# Tuning a minibinder against a ParB/sulfiredoxin domain protein

The starting design is a 90-residue minibinder with this sequence: MAKPDFSGDELVLRVRYDGIDAEVYLSPDAVVIEFFEDPDDGPRWYLPPVQIDPNMSEEEKRRRARELAEKVIPSTVRRLREFGDDARFR

Its target is a ParB/sulfiredoxin domain-containing protein from Thermococci, or possibly one domain of it: MDDIILITREKTFEKAKHIKKENELVYGVEFELTMEYLPLNILIPTQWELNEAKLLVVLQEIKHGYDAPIIVLDYKGRYYVLDGHHRAFALKKLGFSQVECIILKPTKDVEIKIEESVKRVGLKSLDDIKIVRDRG

Co-folded model of the target and the binder:
Amino acid sequence: MDDIILITREKTFEKAKHIKKENELVYGVEFELTMEYLPLNILIPTQWELNEAKLLVVLQEIKHGYDAPIIVLDYKGRYYVLDGHHRAFALKKLGFSQVECIILKPTKDVEIKIEESVKRVGLKSLDDIKIVRDRG
Amino acid sequence: MAKPDFSGDELVLRVRYDGIDAEVYLSPDAVVIEFFEDPDDGPRWYLPPVQIDPNMSEEEKRRRARELAEKVIPSTVRRLREFGDDARFR
């Protein structure tokens, strides 16, 4: 059994800076990073499945103070999750209404096809994600 | 989200970096990059689709897609390895 190691709060900021640079390379425009609490019910997932074993660990750790923010893309006023699907899902199931987010936003208008991609597969909210087990 | 449907898209490039595969798909107006460790099972990671000019020739679109992939795939793979991902199984 592989150990499940959760990203720390500090490492989440480092990861967000990497994602920022990747998006800048991809789109040729600068992105800004900000911090804000966002309602969990407006977050749009970009992953359709979560690992059950990791989700259980995340649920346990949230009860003991696990506080890594969610990394999201602000695209035309909608918030797409780039990292932190397990903890966002877990927080919502635990009854939280808001979550701390690191928000990436392009500083200029740029065409990003993320909305079309998630709509094509029917992802609208965290509740659309399926929980899967390791295959035995 | 159900798995993205790439059945109508051209696979332009597949590379493997440090145990992670990246596949680059080209549609009429976008480039999509899919990352995975196991081609048959397990988690998939995606960069947001990158818009391309639909009026480019197919050869120009392929060149643009390969150029983009060469810029971004090594960096993305290093990030996935260094920080992990909440979608990782096992």

All structures and outcomes here come from computation rather than experiment.

The binder's first helix lies along a target helix, with V72, T76, R79 and F83 meeting the stretch from target K11 to V26. Binder loop residues P49, V50 and Q51 reach target V26, Y27, E111 and K113, and binder D29 forms a salt bridge with that lysine. The binder's N-terminus rests on target W48. Near the other end, binder D86 sits against target G84 to H86, and binder F89 touches target N51.

Each trial alters the best design so far, called the parent, and is compared with it.

## 1. K3E

What does reversing a charge near the binder's N-terminus do? With K3E, computed binding stays about the same, and the parent stands. Lysine and glutamate both merely graze target W48, so there seems to be little to gain or lose.

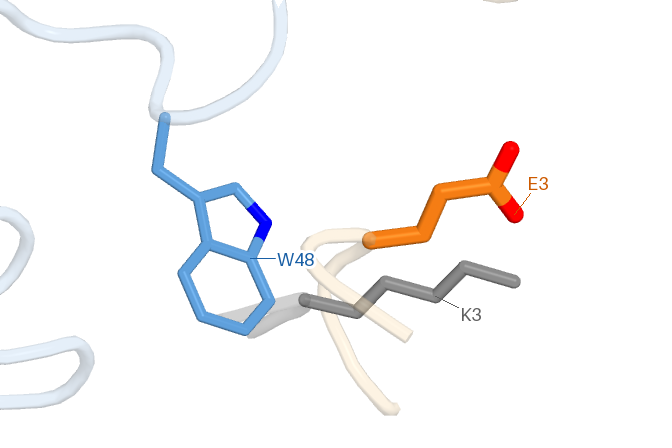
K3E beside target W48, with the old side chain gray, the new one orange and the target's residues blue. Throughout, dashed lines are the polar contacts of just the one model drawn; some don't hold up in repeat predictions, and the text doesn't count them.

## 2. R44P

How does a proline suit the binder's loop at position 44? R44P is a poorer predicted binder. The arginine has no lasting target contact, yet the variant cannot be placed reliably. Lost contacts do not explain this; proline may restrict the backbone to shapes that fit badly.

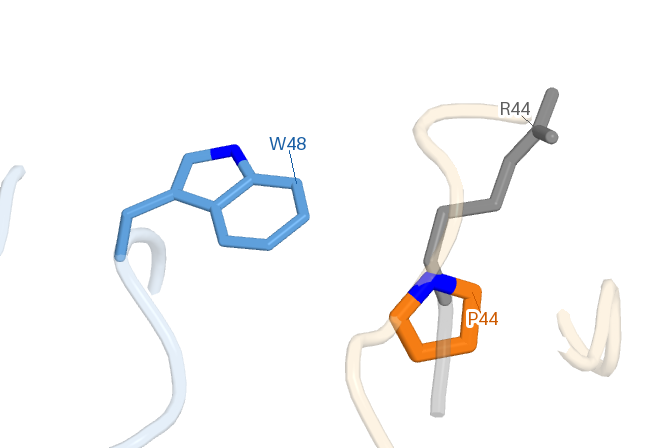
R44P overlaid on the parent's pose, with target W48.

## 3. D86K

What if binder loop residue D86 turns positive? D86K sends computed binding down and leaves the pose uncertain. Although the aspartate lies near the like-charged target D83, it hydrogen-bonds to the backbone of target G84 and H85. A carboxylate can accept bonds from backbone NH groups and a lysine side chain cannot, which probably outweighs any relief of repulsion.

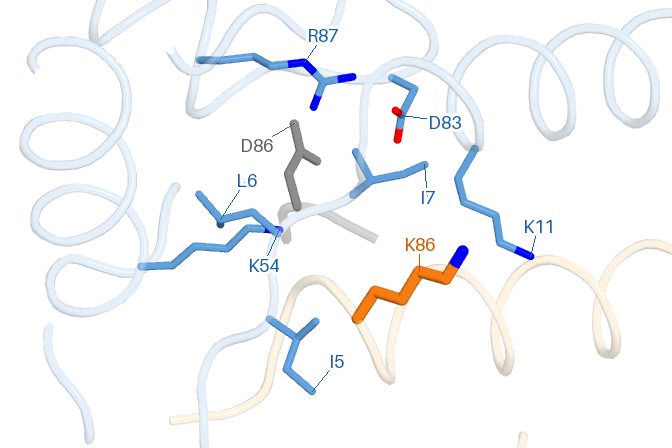
D86K overlaid on the parent's pose, among target residues including I7, K54, D83 and R87.

## 4. R79L

How does leucine compare with arginine at position 79 of the binder's first helix? Computed binding goes down with R79L. The arginine lies against target K15, H18 and I19 and forms a salt bridge with E22, while the variant has no dependable pose. Losing the bridge may cost this parent more than it gains by removing a positive charge beside K15.

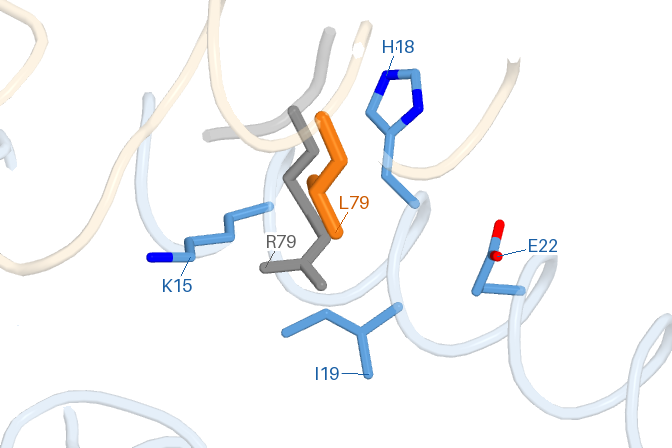
R79L with target K15, H18, I19 and E22.

## 5. V72N

What about a polar side chain two turns earlier in that helix? V72N makes a poorer predicted binder, of uncertain placement. The valine contacts target E22 and V26. Asparagine is similar in size, but its amide needs hydrogen-bond partners, which a valine side chain cannot offer, so it is probably a worse neighbour for V26.

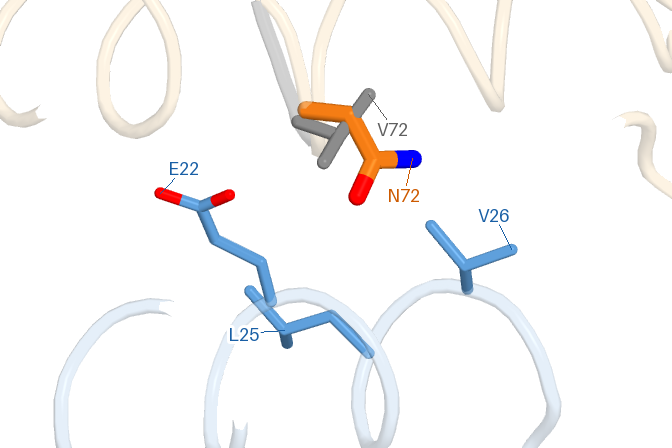
V72N overlaid on the parent's pose, with target E22, L25 and V26.

## 6. R79W

What does a large aromatic ring do at binder position 79? R79W lowers computed binding, and no reliable pose emerges. Like leucine, tryptophan gives up the salt bridge to target E22. Its rigid ring may also be hard to fit where the arginine meets target H18 and I19.

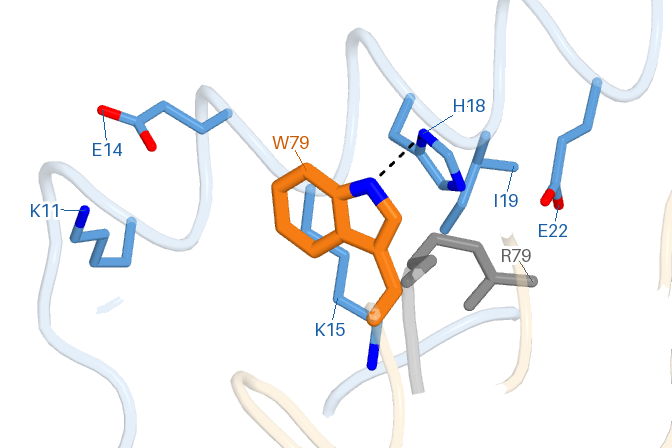
R79W with target K11, E14, K15, H18, I19 and E22.

## 7. V50Y

How does the binder respond to a bigger residue at loop position 50? V50Y is a poorer predicted binder. The compact valine rests on target V26, where tyrosine may be too bulky, though the variant's pose is too uncertain to confirm a clash.

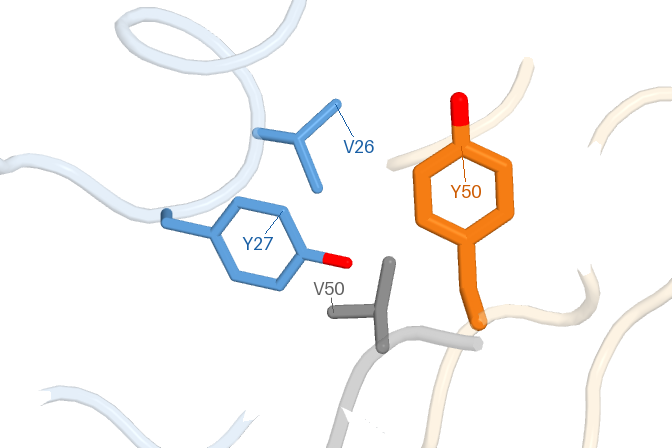
V50Y with target V26 and Y27.

## 8. M1Q

What happens when the binder's first residue becomes polar? M1Q leaves computed binding roughly level, so the starting design remains the parent. The methionine touches target W48 and V121 and makes a backbone hydrogen bond to W48. The variant cannot be placed with confidence, so it is unclear whether glutamine preserves any of this.

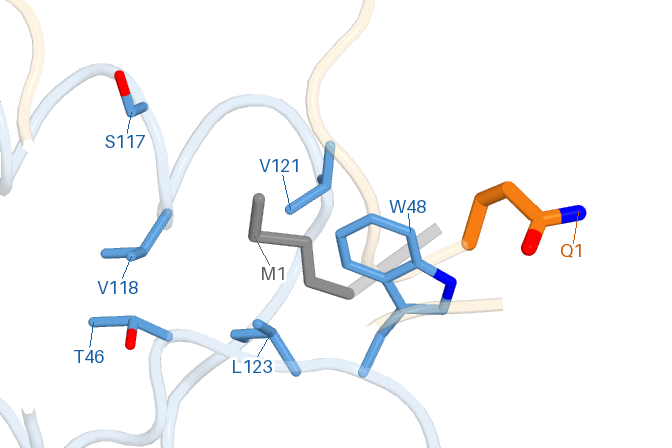
M1Q overlaid on the parent's pose, with target residues including W48, V118 and V121.

## 9. Y46L

What follows from trading an aromatic side chain for an aliphatic one at binder loop position 46? Computed binding goes up, and Y46L becomes the parent. The tyrosine only brushes target W48, and the leucine holds no consistent contact, but the pose shifts. Binder F6 now touches target R120, binder D9 forms a salt bridge with it, and binder D40 reaches target R135, while binder F83 leaves target I7. The benefit appears to come from this resettling.

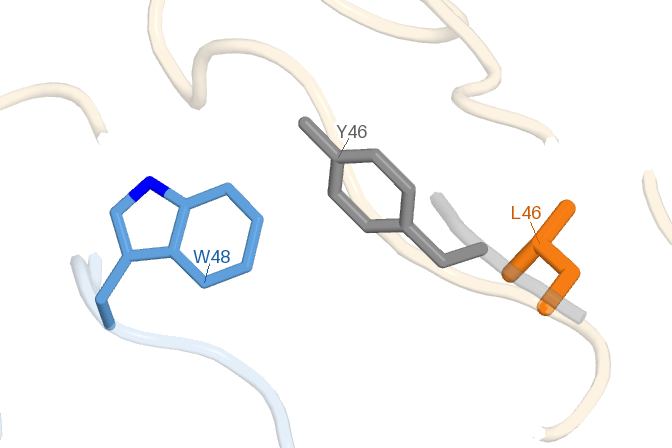
Y46L with target W48.

## 10. E37Y

Does it matter if binder loop residue E37 becomes tyrosine? E37Y makes little difference to computed binding and is not kept. Neither side chain steadily engages the target. Some contacts elsewhere disappear at no evident cost, including binder P48's backbone hydrogen bond to target Y27.

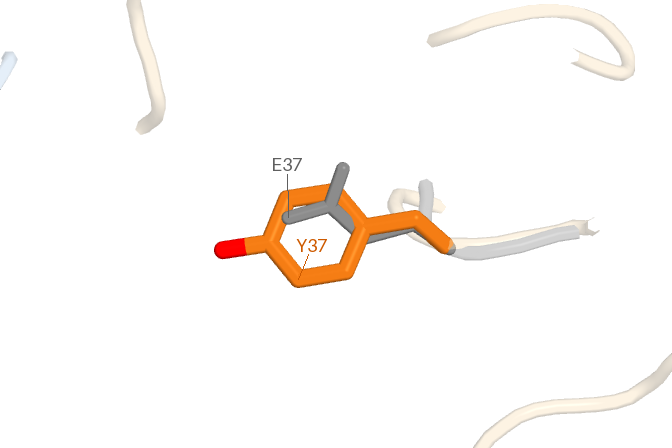
E37Y, with no target residue close enough to be drawn.

## 11. R88E

What does a charge reversal do in the binder's fourth strand? Computed binding is about unchanged by R88E, and the parent stays. Either residue pairs with target I5 through the backbone, a bond that needs no particular side chain. Binder D41 gains a hydrogen bond to target N51, perhaps offset as binder R90 loses its salt bridge to target D3 and binder D40 nears the like-charged target D134.

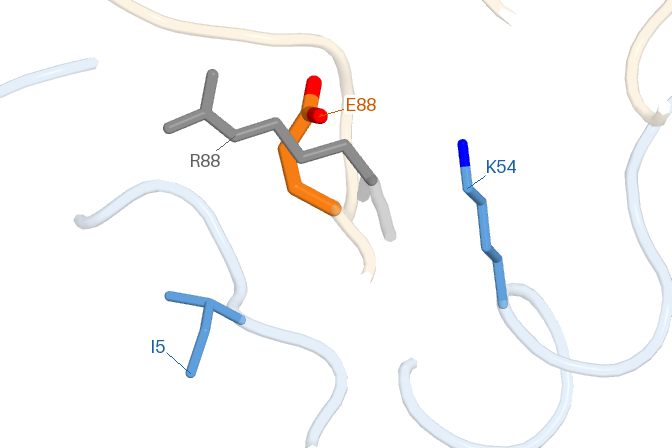
R88E with target I5 and K54.

## 12. D85K

And a charge reversal at binder loop position 85? D85K is a far poorer predicted binder, with no trustworthy pose. The aspartate sits near target D83, so simple charge pairing would favor lysine, and that contact does not explain the drop. Possibly lysine disturbs the loop that holds binder D86, or is repelled by nearby target lysines.

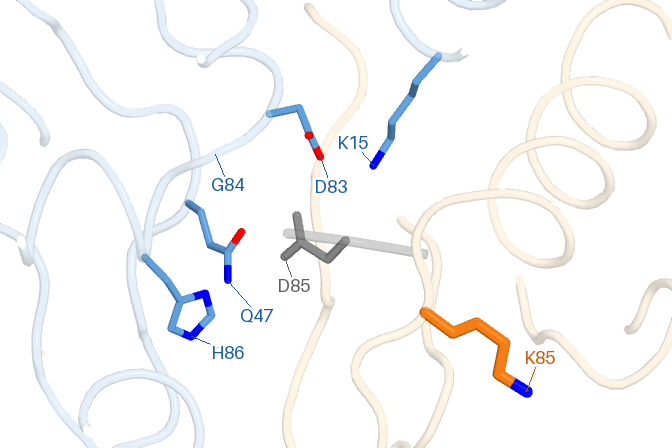
D85K overlaid on the parent's pose, with target K15, Q47, D83, G84 and H86.

## 13. F89N

What comes of replacing the ring at position 89, in the binder's fourth strand, with a small amide? Computed binding holds about steady with F89N, which is not carried forward. The phenylalanine spreads across target D2, I4, N51, A53, K54 and R135, whereas asparagine only skims D3, I4 and K54. The contacts do not explain the tolerance: a residue can touch a broad patch and still be replaceable.

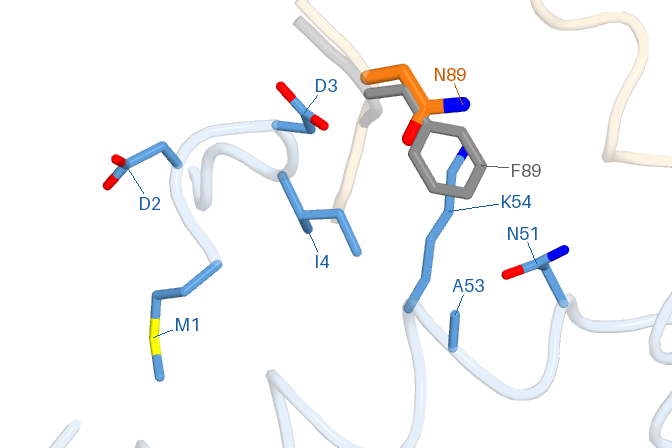
F89N with target residues including D3, I4, N51, A53 and K54.

## 14. E37Y, R44H and R79I

How do two binder loop changes, E37Y and R44H, fare alongside R79I in the helix? Together they give a better predicted binder, and all three enter the parent.

Y37 still has no stable target contact. In the outgoing parent, R44 touches target Q47 but lies near the positive target K54; histidine, mostly neutral, avoids that repulsion and adds a hydrogen bond to Q47. I79 keeps the packing against target K15, H18, I19 and E22, shedding both the salt bridge to E22 and the like charge beside K15. Elsewhere, binder D40 and D41 engage target N51, while binder V72 leaves target V26.

No single change can take the credit. The salt bridge is evidently dispensable here, and the contrast with R79L could reflect isoleucine's shape, the shifted pose or the accompanying changes.

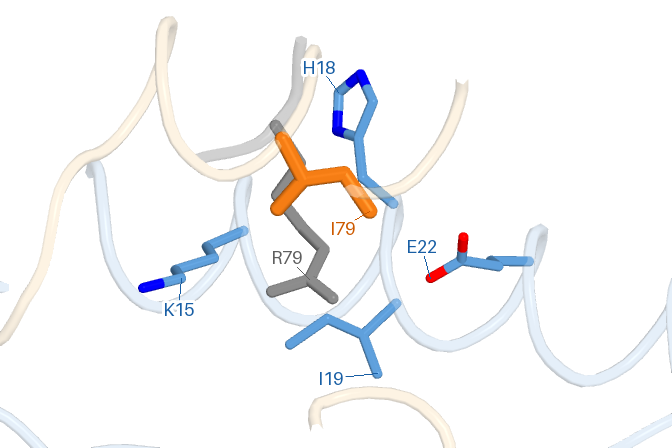
R79I with target K15, H18, I19 and E22.

## 15. H44Q

What does glutamine do in place of the binder's new histidine? H44Q raises computed binding and is kept. The hydrogen bond to target Q47 goes, and glutamine only lightly meets target Q47 and D83. However, binder L46 now packs against target I19, binder P48 against target L82, and binder R88 against target I5. The more flexible side chain may let the loop settle onto hydrophobic surface.

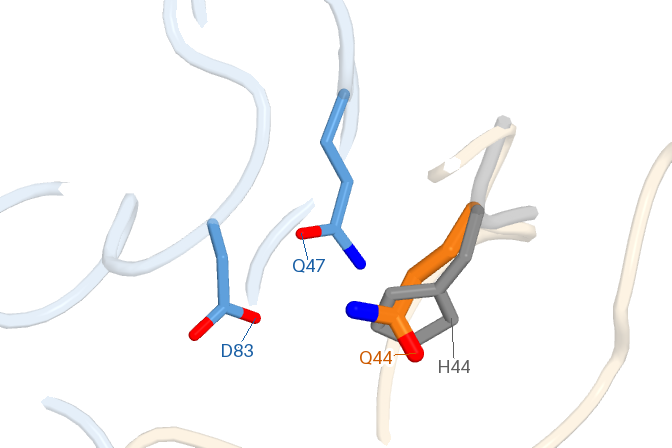
H44Q with target Q47 and D83.

## 16. R88E

How does R88E, in the binder's fourth strand, behave in the present parent? Computed binding goes up, and the change is adopted. The backbone bond to target I5 persists, though the arginine's packing there is lost, as is a salt bridge from binder D85 to target K54. Meanwhile binder L47 gains contact with target N23, and binder S75 with target E22. Since the same change is neutral in trial 11, its benefit probably depends on how the rest of the interface adjusts.

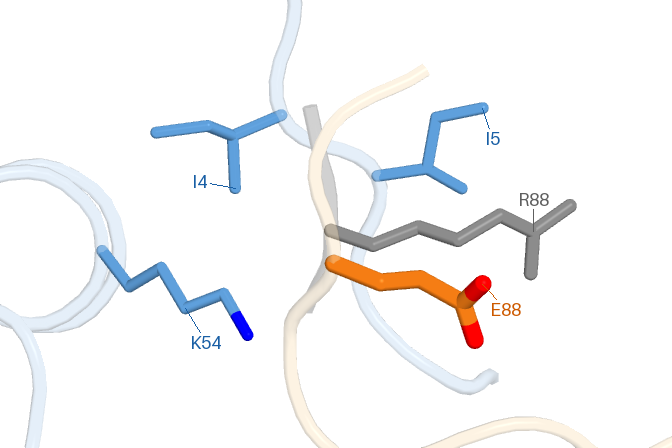
R88E with target I4, I5 and K54.

## The resulting design and what the target wants

The best design overall carries E37Y, R44Q, Y46L, R79I and R88E: MAKPDFSGDELVLRVRYDGIDAEVYLSPDAVVIEFFYDPDDGPQWLLPPVQIDPNMSEEEKRRRARELAEKVIPSTVRILREFGDDAEFR

It is a far better predicted binder than the start, and its interface is modelled with confidence.

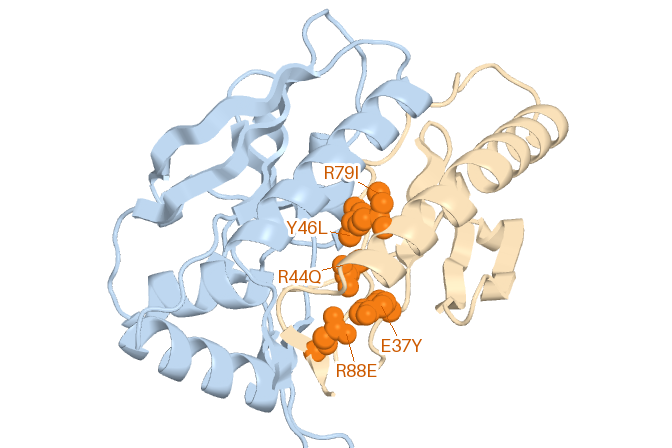
The whole final complex, with the target pale blue, the binder pale orange and side chains that differ from the start as orange spheres.

The predictions favor a binder helix that lays hydrophobic side chains, I79 and F83, against the target helix around K15 and H18, with the hydroxyls of binder S75 and T76 available to hydrogen-bond target E22. In the binder's central loop they favor glutamine at 44 and leucine at 46. Binder W45, P48 and P49 then cover a largely hydrophobic surface that includes target W48, L82 and I114.

Acidic binder residues meet the target's positive ones: D9 pairs with R120, D29 with K113, D38 and D41 with K54, and D40 with R135, although no trial tests these directly. Binder D86 hydrogen-bonds to the backbone of target H85 and H86 and bridges to R87, while binder E88 and R90 pair through their backbones with target I5 and D3.

In the parents tested, the predictions disfavor lysine at binder position 86 and especially 85, proline at 44, tyrosine at 50, asparagine at 72, and leucine or tryptophan at 79. Positions 3, 37 and 89 appear more forgiving. Each gain in computed binding comes with new contacts away from the changed residues, so a change is best judged across the whole interface, and a neutral one is worth retrying once the parent has moved on.